# Side-chain swaps in a minibinder against an SRPBCC domain protein

The target was a ligand-binding SRPBCC domain-containing protein from Pseudomonadota.

Target sequence: MKIYRLYRRQELKMSIEQAWQFFSSPHNLNQITPSFFHVDITSPVPDDLYAGLMISYRMKAVFGISMAWLSEISHCEKPKRFIYQQCVGPFHFWNHEVSFTQQDEKIMLEDIVFYSMRWSWLGDLLHAMVIHDKLKRIFDARQDYLQAHWGTLAKSERL

Starting binder sequence: PEELLKYIQDQYKDLFGKEFKSAQEILDFLSQLSEEDKRRVREGFRERAEQDFKEGKLAHLSDEEMEAVKFVLQ

Here is the predicted structure of the unmutated complex.
Amino acid sequence: MKIYRLYRRQELKMSIEQAWQFFSSPHNLNQITPSFFHVDITSPVPDDLYAGLMISYRMKAVFGISMAWLSEISHCEKPKRFIYQQCVGPFHFWNHEVSFTQQDEKIMLEDIVFYSMRWSWLGDLLHAMVIHDKLKRIFDARQDYLQAHWGTLAKSERL
Amino acid sequence: PEELLKYIQDQYKDLFGKEFKSAQEILDFLSQLSEEDKRRVREGFRERAEQDFKEGKLAHLSDEEMEAVKFVLQ
Repeated sequence: MKIYRLYRRQELKMSIEQAWQFFSSPHNLNQITPSFFHVDITSPVPDDLYAGLMISYRMKAVFGISMAWLSEISHCEKPKRFIYQQCVGPFHFWNHEVSFTQQDEKIMLEDIVFYSMRWSWLGDLLHAMVIHDKLKRIFDARQDYLQAHWGTLAKSERL
Repeated sequence: PEELLKYIQDQYKDLFGKEFKSAQEILDFLSQLSEEDKRRVREGFRERAEQDFKEGKLAHLSDEEMEAVKFVLQ
């Protein structure tokens, strides 16, 4: 089983409180992702995240068929960071840490994802063929959106 | 397990005129390509798979294989 890693770092003109409020809301997810990856939230969402919170989604239908995703907030340290992980979805596992570091009037947003593919060697083949690029395009579009709305002149990092 | 792998092998045989006997042979082949060539291969594969899905040519896949196809095509 291969373990994959995706890391992104980006400076944003936001206070850490603004960043927490924006990024901790699952309703904002669709604003920062490409339309092909948009989701419908199918569970109640509280005002604040907490560890143990379960959030369910229905991913956009392809040819009339939708995919389910269930996430748990495994760690929540407001306003600095939270971690969510897939319980049900297209990956074998998916662990995504989102963190914010205050730097004067700006924050540094960091995304660290560890994931592995379902279907063993077939999943790793599909990752090499298609899925790695799909994930790159999602996070690139996210960074582009955030740059346009809260960007600085600082260089963003794409790994 | 292997109806989707067979499909992938057949598509790559058509694209490159070479028979791939395992997933590992395809992985090794892809690792040798430039990023530009990888992009062209990926786009070509996705377009063919989408057309084949719409035409019902993938209806024999198992539920798990079909989930994989749907994720690839999304």

All structures and outcomes here were computed, and none was measured in an experiment.

## The target's helical face and the patch around P90

The first variant, E2R+R46H, changed two binder residues that only grazed the target, E2 at W121 and R46 at V130. Predicted binding was essentially unchanged, and the starting design remained the running best. Neither new side chain held a lasting contact, suggesting that both positions were peripheral.

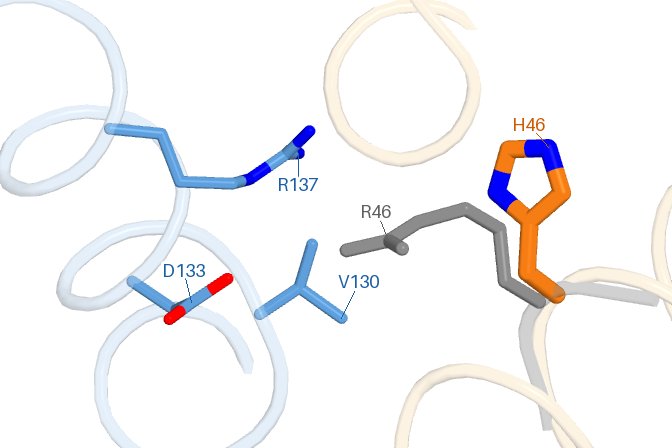
R46H near target V130, D133 and R137, with the old side chain in gray, the new one in orange and target residues in blue. Each close-up shows one of several predicted models, with close polar atoms joined by dashes; some don't hold up in repeat predictions, and the text doesn't count them.

F71Y added a hydroxyl to a ring in binder helix 4 that lay against target M67, P90, F91 and I131. The variant underperformed badly in silico. Tyrosine reached target M59 and made a backbone hydrogen bond to K134, but lost F91 and I131. The polar hydroxyl probably fitted poorly in this hydrophobic patch.

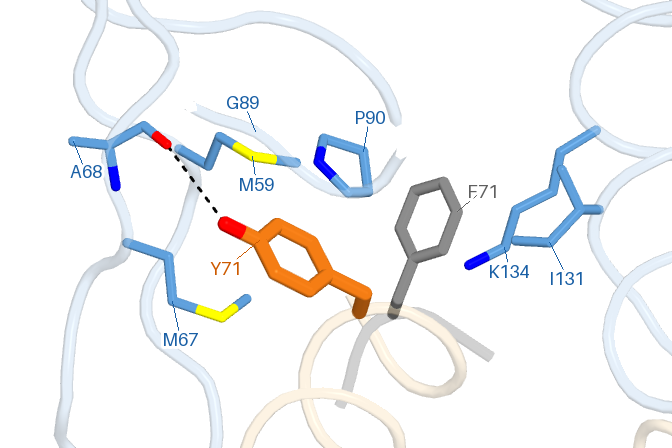
F71Y among target M59, M67, P90, I131 and K134.

In binder helix 2, L27F replaced a leucine resting on target L125. Predicted binding was greatly reduced, although phenylalanine kept that contact and added target D124 and A128. A rigid ring may have been too bulky so close to the target's helix.

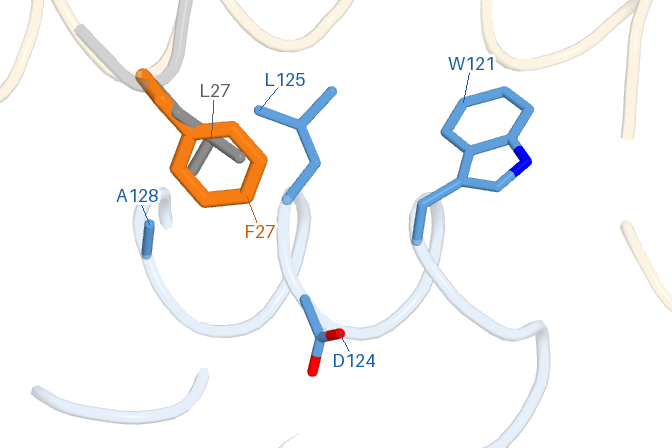
L27F beside target W121, D124, L125 and A128.

P1M+L27K changed the same leucine along with the binder's first residue, which had only brushed target L122. This variant came out ahead in the prediction and became the running best. M1 lay against target W119, W121 and L122, while K27 touched L125 and A128. Methionine plausibly covered exposed hydrophobic surface, and lysine's flexible stem could stand in for leucine, but neither swap was tested alone.

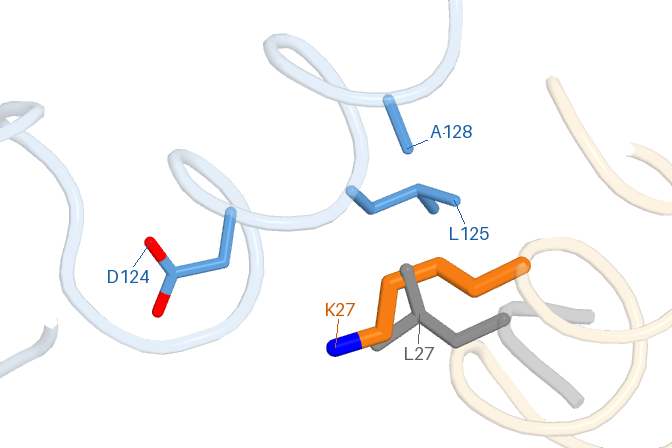
L27K beside target D124, L125 and A128.

## The target's strands and their surroundings

Q74I altered the binder's last residue, which in the running best touched target F37, M59, K60 and V62 and hydrogen-bonded to the K60 backbone. Predicted binding improved, and the swap was carried forward with P1M+L27K. Isoleucine settled against target F37, M59, I65, S66 and M67 and retained a backbone hydrogen bond to K134. Covering this largely nonpolar surface apparently outweighed losing the bond to K60.

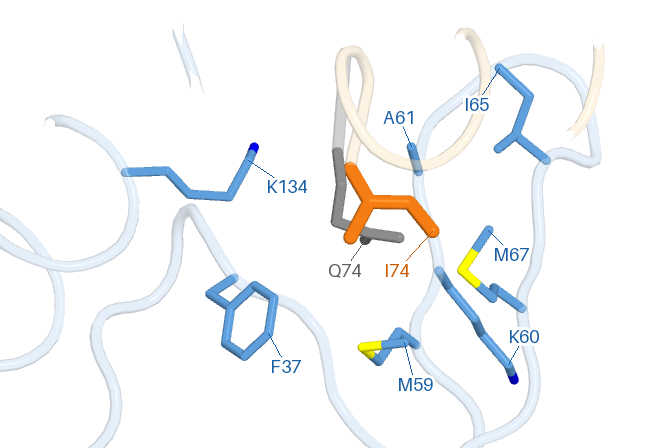
Q74I among target F37, M59, K60, I65 and M67.

L30F+E67L replaced a helix 2 leucine on target M129 and a helix 4 glutamate that skimmed target M67, R118 and W119. The variant finished about level with the running best in the prediction and was not kept. F30 added target A128, and L67 leaned on M67 and W119, so more contact did not by itself bring a gain.

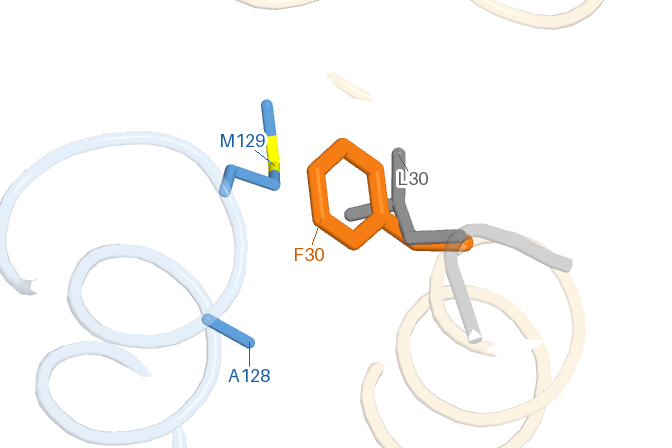
L30F next to target A128 and M129.

In I26V+F71M, the binder gave up an isoleucine on target L125 and the ring now surrounded by target M67, P90, F91, M117, W119 and I131. It came out far behind in the prediction. M71 retained all those partners except M67. V26 added target M129, but binder K27 and L30 lost their contacts with L125 and M129, respectively. Either the missing ring or looser packing along helix 2 could have been responsible.

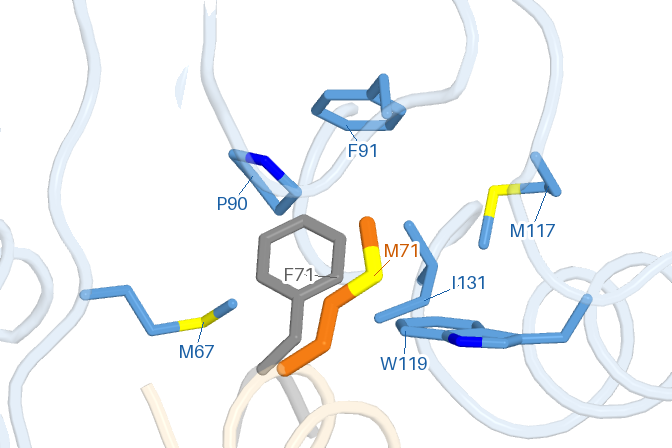
F71M among target M67, P90, F91, M117, W119 and I131.

E67D+F71H shortened the binder's lightly engaged glutamate and put histidine in place of the same enclosed ring. Predicted binding was sharply reduced. D67 formed a salt bridge with target R118 and a hydrogen bond to W119, while H71 lost target F91, M117 and I131. A smaller, polar ring probably suited the patch poorly, though the effects of the two swaps could not be separated.

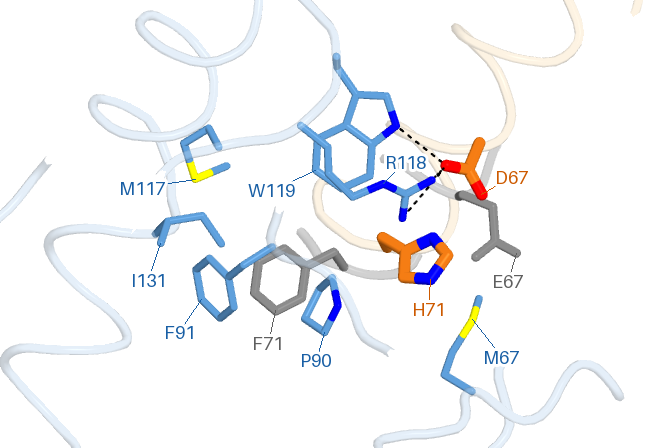
E67D+F71H with target M67, P90, F91, R118 and W119.

K70E reversed the charge of a helix 4 residue lying on target I65. The variant underperformed the running best in silico. Glutamate added target A61, V62 and F63 and hydrogen-bonded to the backbone of the latter two, but binder E50, F53 and K54 each lost a contact in that region. The new bonds may have come at the expense of helix 3 packing.

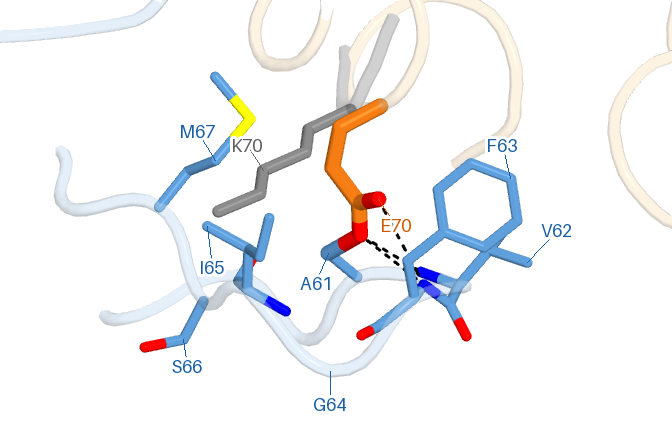
K70E alongside target A61, V62, F63 and I65.

E64H+I74A changed a helix 4 glutamate with a backbone hydrogen bond to target W119, and the terminal isoleucine that covered target F37, M59 and their neighbors. Predicted binding was reduced. H64 kept its bond and also lay against W119, whereas A74 retained only the backbone bond to target K134. Alanine was probably too short to cover the strands, although H64 may have contributed to the loss.

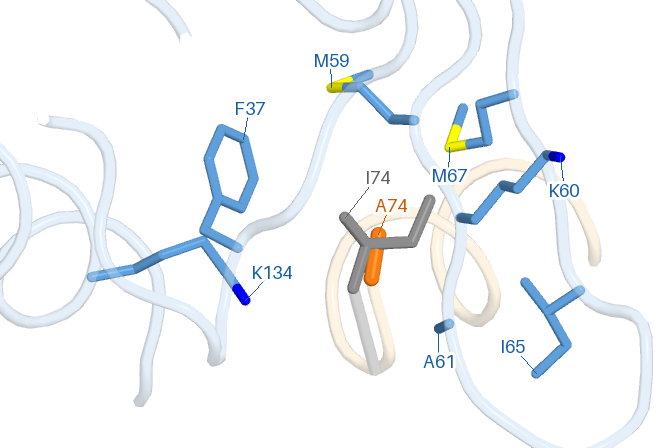
I74A near target F37, M59, I65, M67 and K134.

R42Y+I74D replaced that isoleucine again, together with a helix 3 arginine that touched target M129 and V130 and formed a salt bridge with D133. The variant fell far behind in the prediction. Y42 touched only target V130, and D74 traded the isoleucine's packing partners for V62. Breaking the bridge and placing a charge beside nonpolar surface were both plausible costs, even though binder R39 now paired with D133.

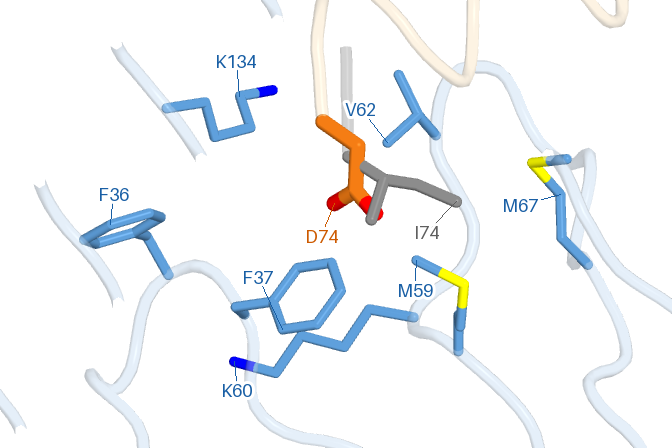
I74D near target F37, M59, V62, M67 and K134.

K21S+I74Q changed a binder loop lysine with no lasting target contact and returned the isoleucine on the strands to glutamine. It underperformed in silico. S21 also stayed clear of the target, while Q74 regained the bond to the target's K60 backbone and lost I65, S66 and M67. This agreed with the earlier single swap, which had favored isoleucine.

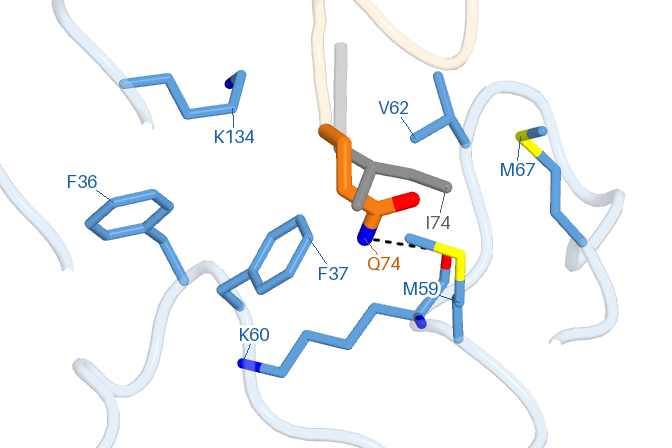
I74Q near target F37, M59, K60, M67 and K134.

## The target's surface around M129, W119 and F63

L30F+F53K altered the binder leucine on target M129 and a helix 3 ring on target F63 and I65. Predicted binding was about the same, so the running best stood. F30 again added target A128, and K53 held I65 but not F63. Both positions seemed tolerant, unless opposing effects had cancelled.

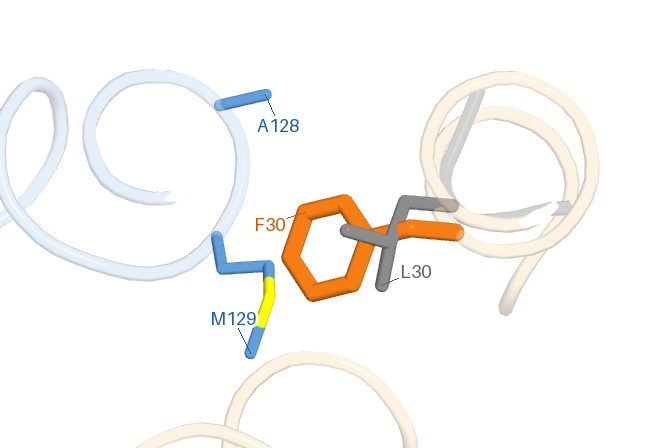
L30F with target A128 and M129.

R42I+A68L removed the arginine paired with target D133 and enlarged a helix 4 alanine that sat against target W119. The variant underperformed by a wide margin in silico. I42 kept the arginine's packing partners, but the salt bridge passed to binder R39. L68 reached target L122 and L126, while binder F71 lost W119. Crowding by leucine, loss of the arginine, or both could explain the result.

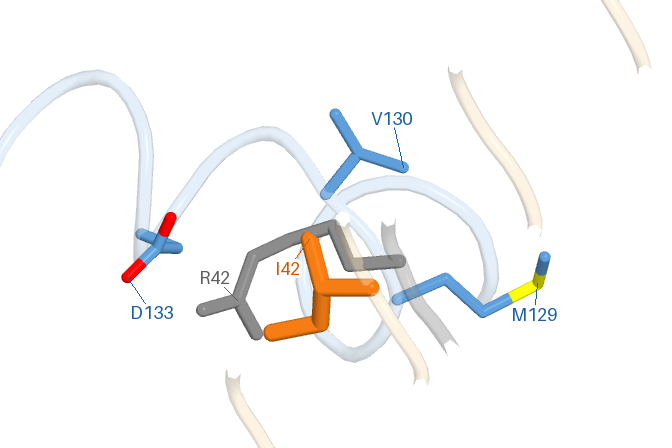
R42I facing target M129, V130 and D133.

The single swap E64M replaced the glutamate that made a backbone hydrogen bond to target W119. It left predicted binding essentially unchanged and was not adopted. Methionine rested on W119 instead, and binder E67 formed a salt bridge with target R118, apparently a fair exchange for the lost bond.

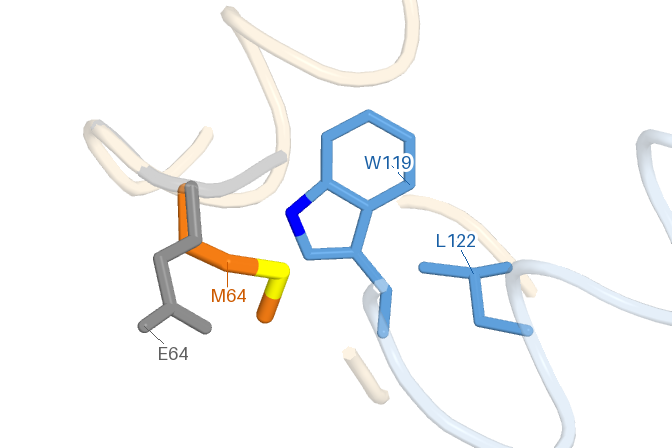
E64M beside target W119 and L122.

F71I put a branched aliphatic side chain in place of the ring nestled among target P90, F91 and their neighbors. This variant came out behind in the prediction. Isoleucine held target M67, P90, W119 and I131 but missed F91 and M117, and binder I74 lost M67. Hydrophobicity alone seemed insufficient without the reach and flat shape of phenylalanine.

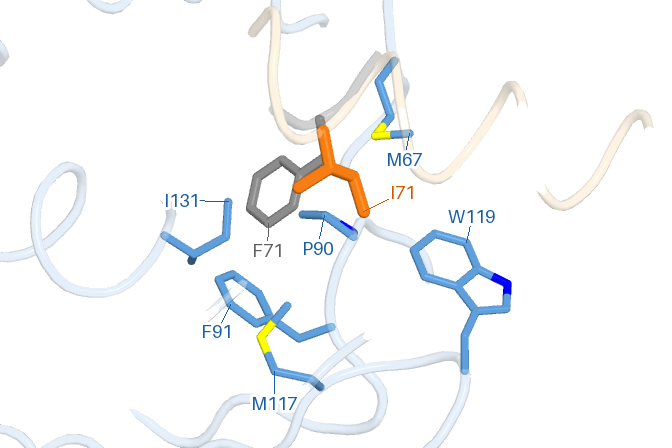
F71I among target M67, P90, F91, M117, W119 and I131.

L4T+K70A shortened a helix 1 leucine on target L122 and the lysine on target I65. A large reduction in predicted binding followed. Both contacts survived and A70 added target V62, but binder E50, F53 and K54 lost the same contacts as with K70E. Lysine may have helped to keep helix 3 seated, although polar threonine could also have been a poorer partner for L122.

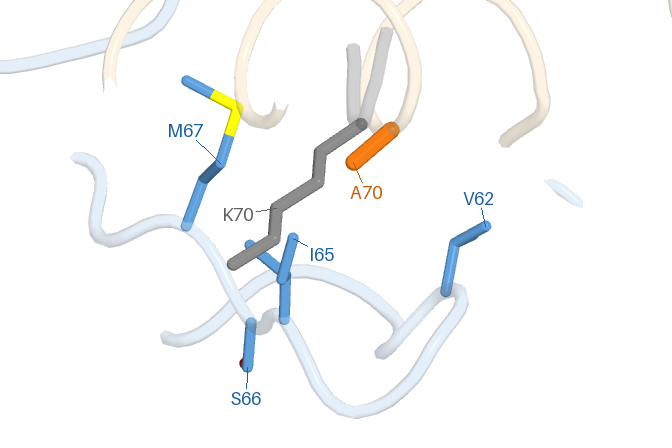
K70A alongside target V62, I65, S66 and M67.

In binder helix 3, E50Y replaced a glutamate that touched target V62 and F63. The variant roughly matched the running best in silico and was set aside. Tyrosine touched target V62 and I65, and binder F53 lost F63, so the ring appeared to rearrange the packing without improving it.

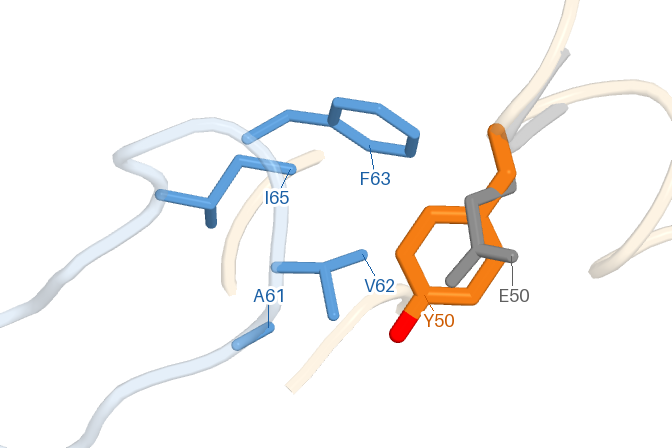
E50Y near target A61, V62, F63 and I65.

E64L+A68V changed two binder neighbors of target W119, the hydrogen-bonded glutamate and the alanine resting against it. Predicted binding was much reduced. L64 lay on W119 without the bond, and V68 added target L122 and L126. Because E64M had made a similar exchange harmlessly, extra bulk at position 68 was the likelier cause, though no variant isolated it.

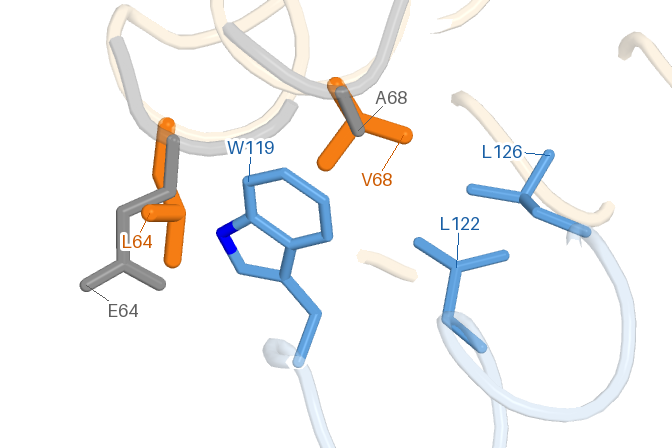
E64L+A68V beside target W119, L122 and L126.

## The interface as a whole

The best design overall was P1M+L27K+Q74I. It far outperformed the starting design in silico, and its interface was predicted with confidence.

Final binder sequence: MEELLKYIQDQYKDLFGKEFKSAQEIKDFLSQLSEEDKRRVREGFRERAEQDFKEGKLAHLSDEEMEAVKFVLI

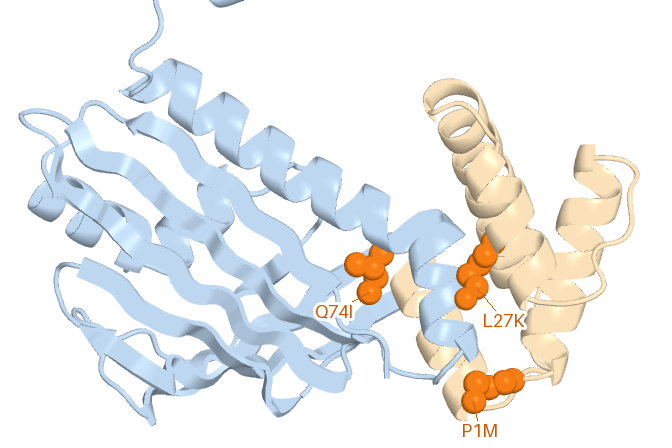
The final complex, with the target in pale blue, the binder in pale orange and side chains that differ from the start as orange spheres.

The predictions favored a mostly hydrophobic interface with closely matched side-chain shapes. The clearest preferences were phenylalanine at binder position 71, against the target patch around P90 and F91, and isoleucine at 74, against target F37, M59, I65 and M67. Every variant that replaced either residue came out behind.

Along the target's helical face, the favored design kept nonpolar or aromatic side chains at binder positions 4, 5, 8, 12, 23, 26, 30 and 45, with M1 and K27 supported only as a pair. Paired swaps also pointed, less firmly, to an arginine at 42 opposite target D133 and a small residue at 68 against target W119. Lysine was preferred at binder position 70, whereas 30, 50, 53 and 64 tolerated some change.

The predictions argued against polar or undersized side chains at binder positions 71 and 74, phenylalanine at 27, glutamate at 70 and, probably, added bulk at 68. They did not reliably reward extra contacts, particularly when existing packing was lost in return.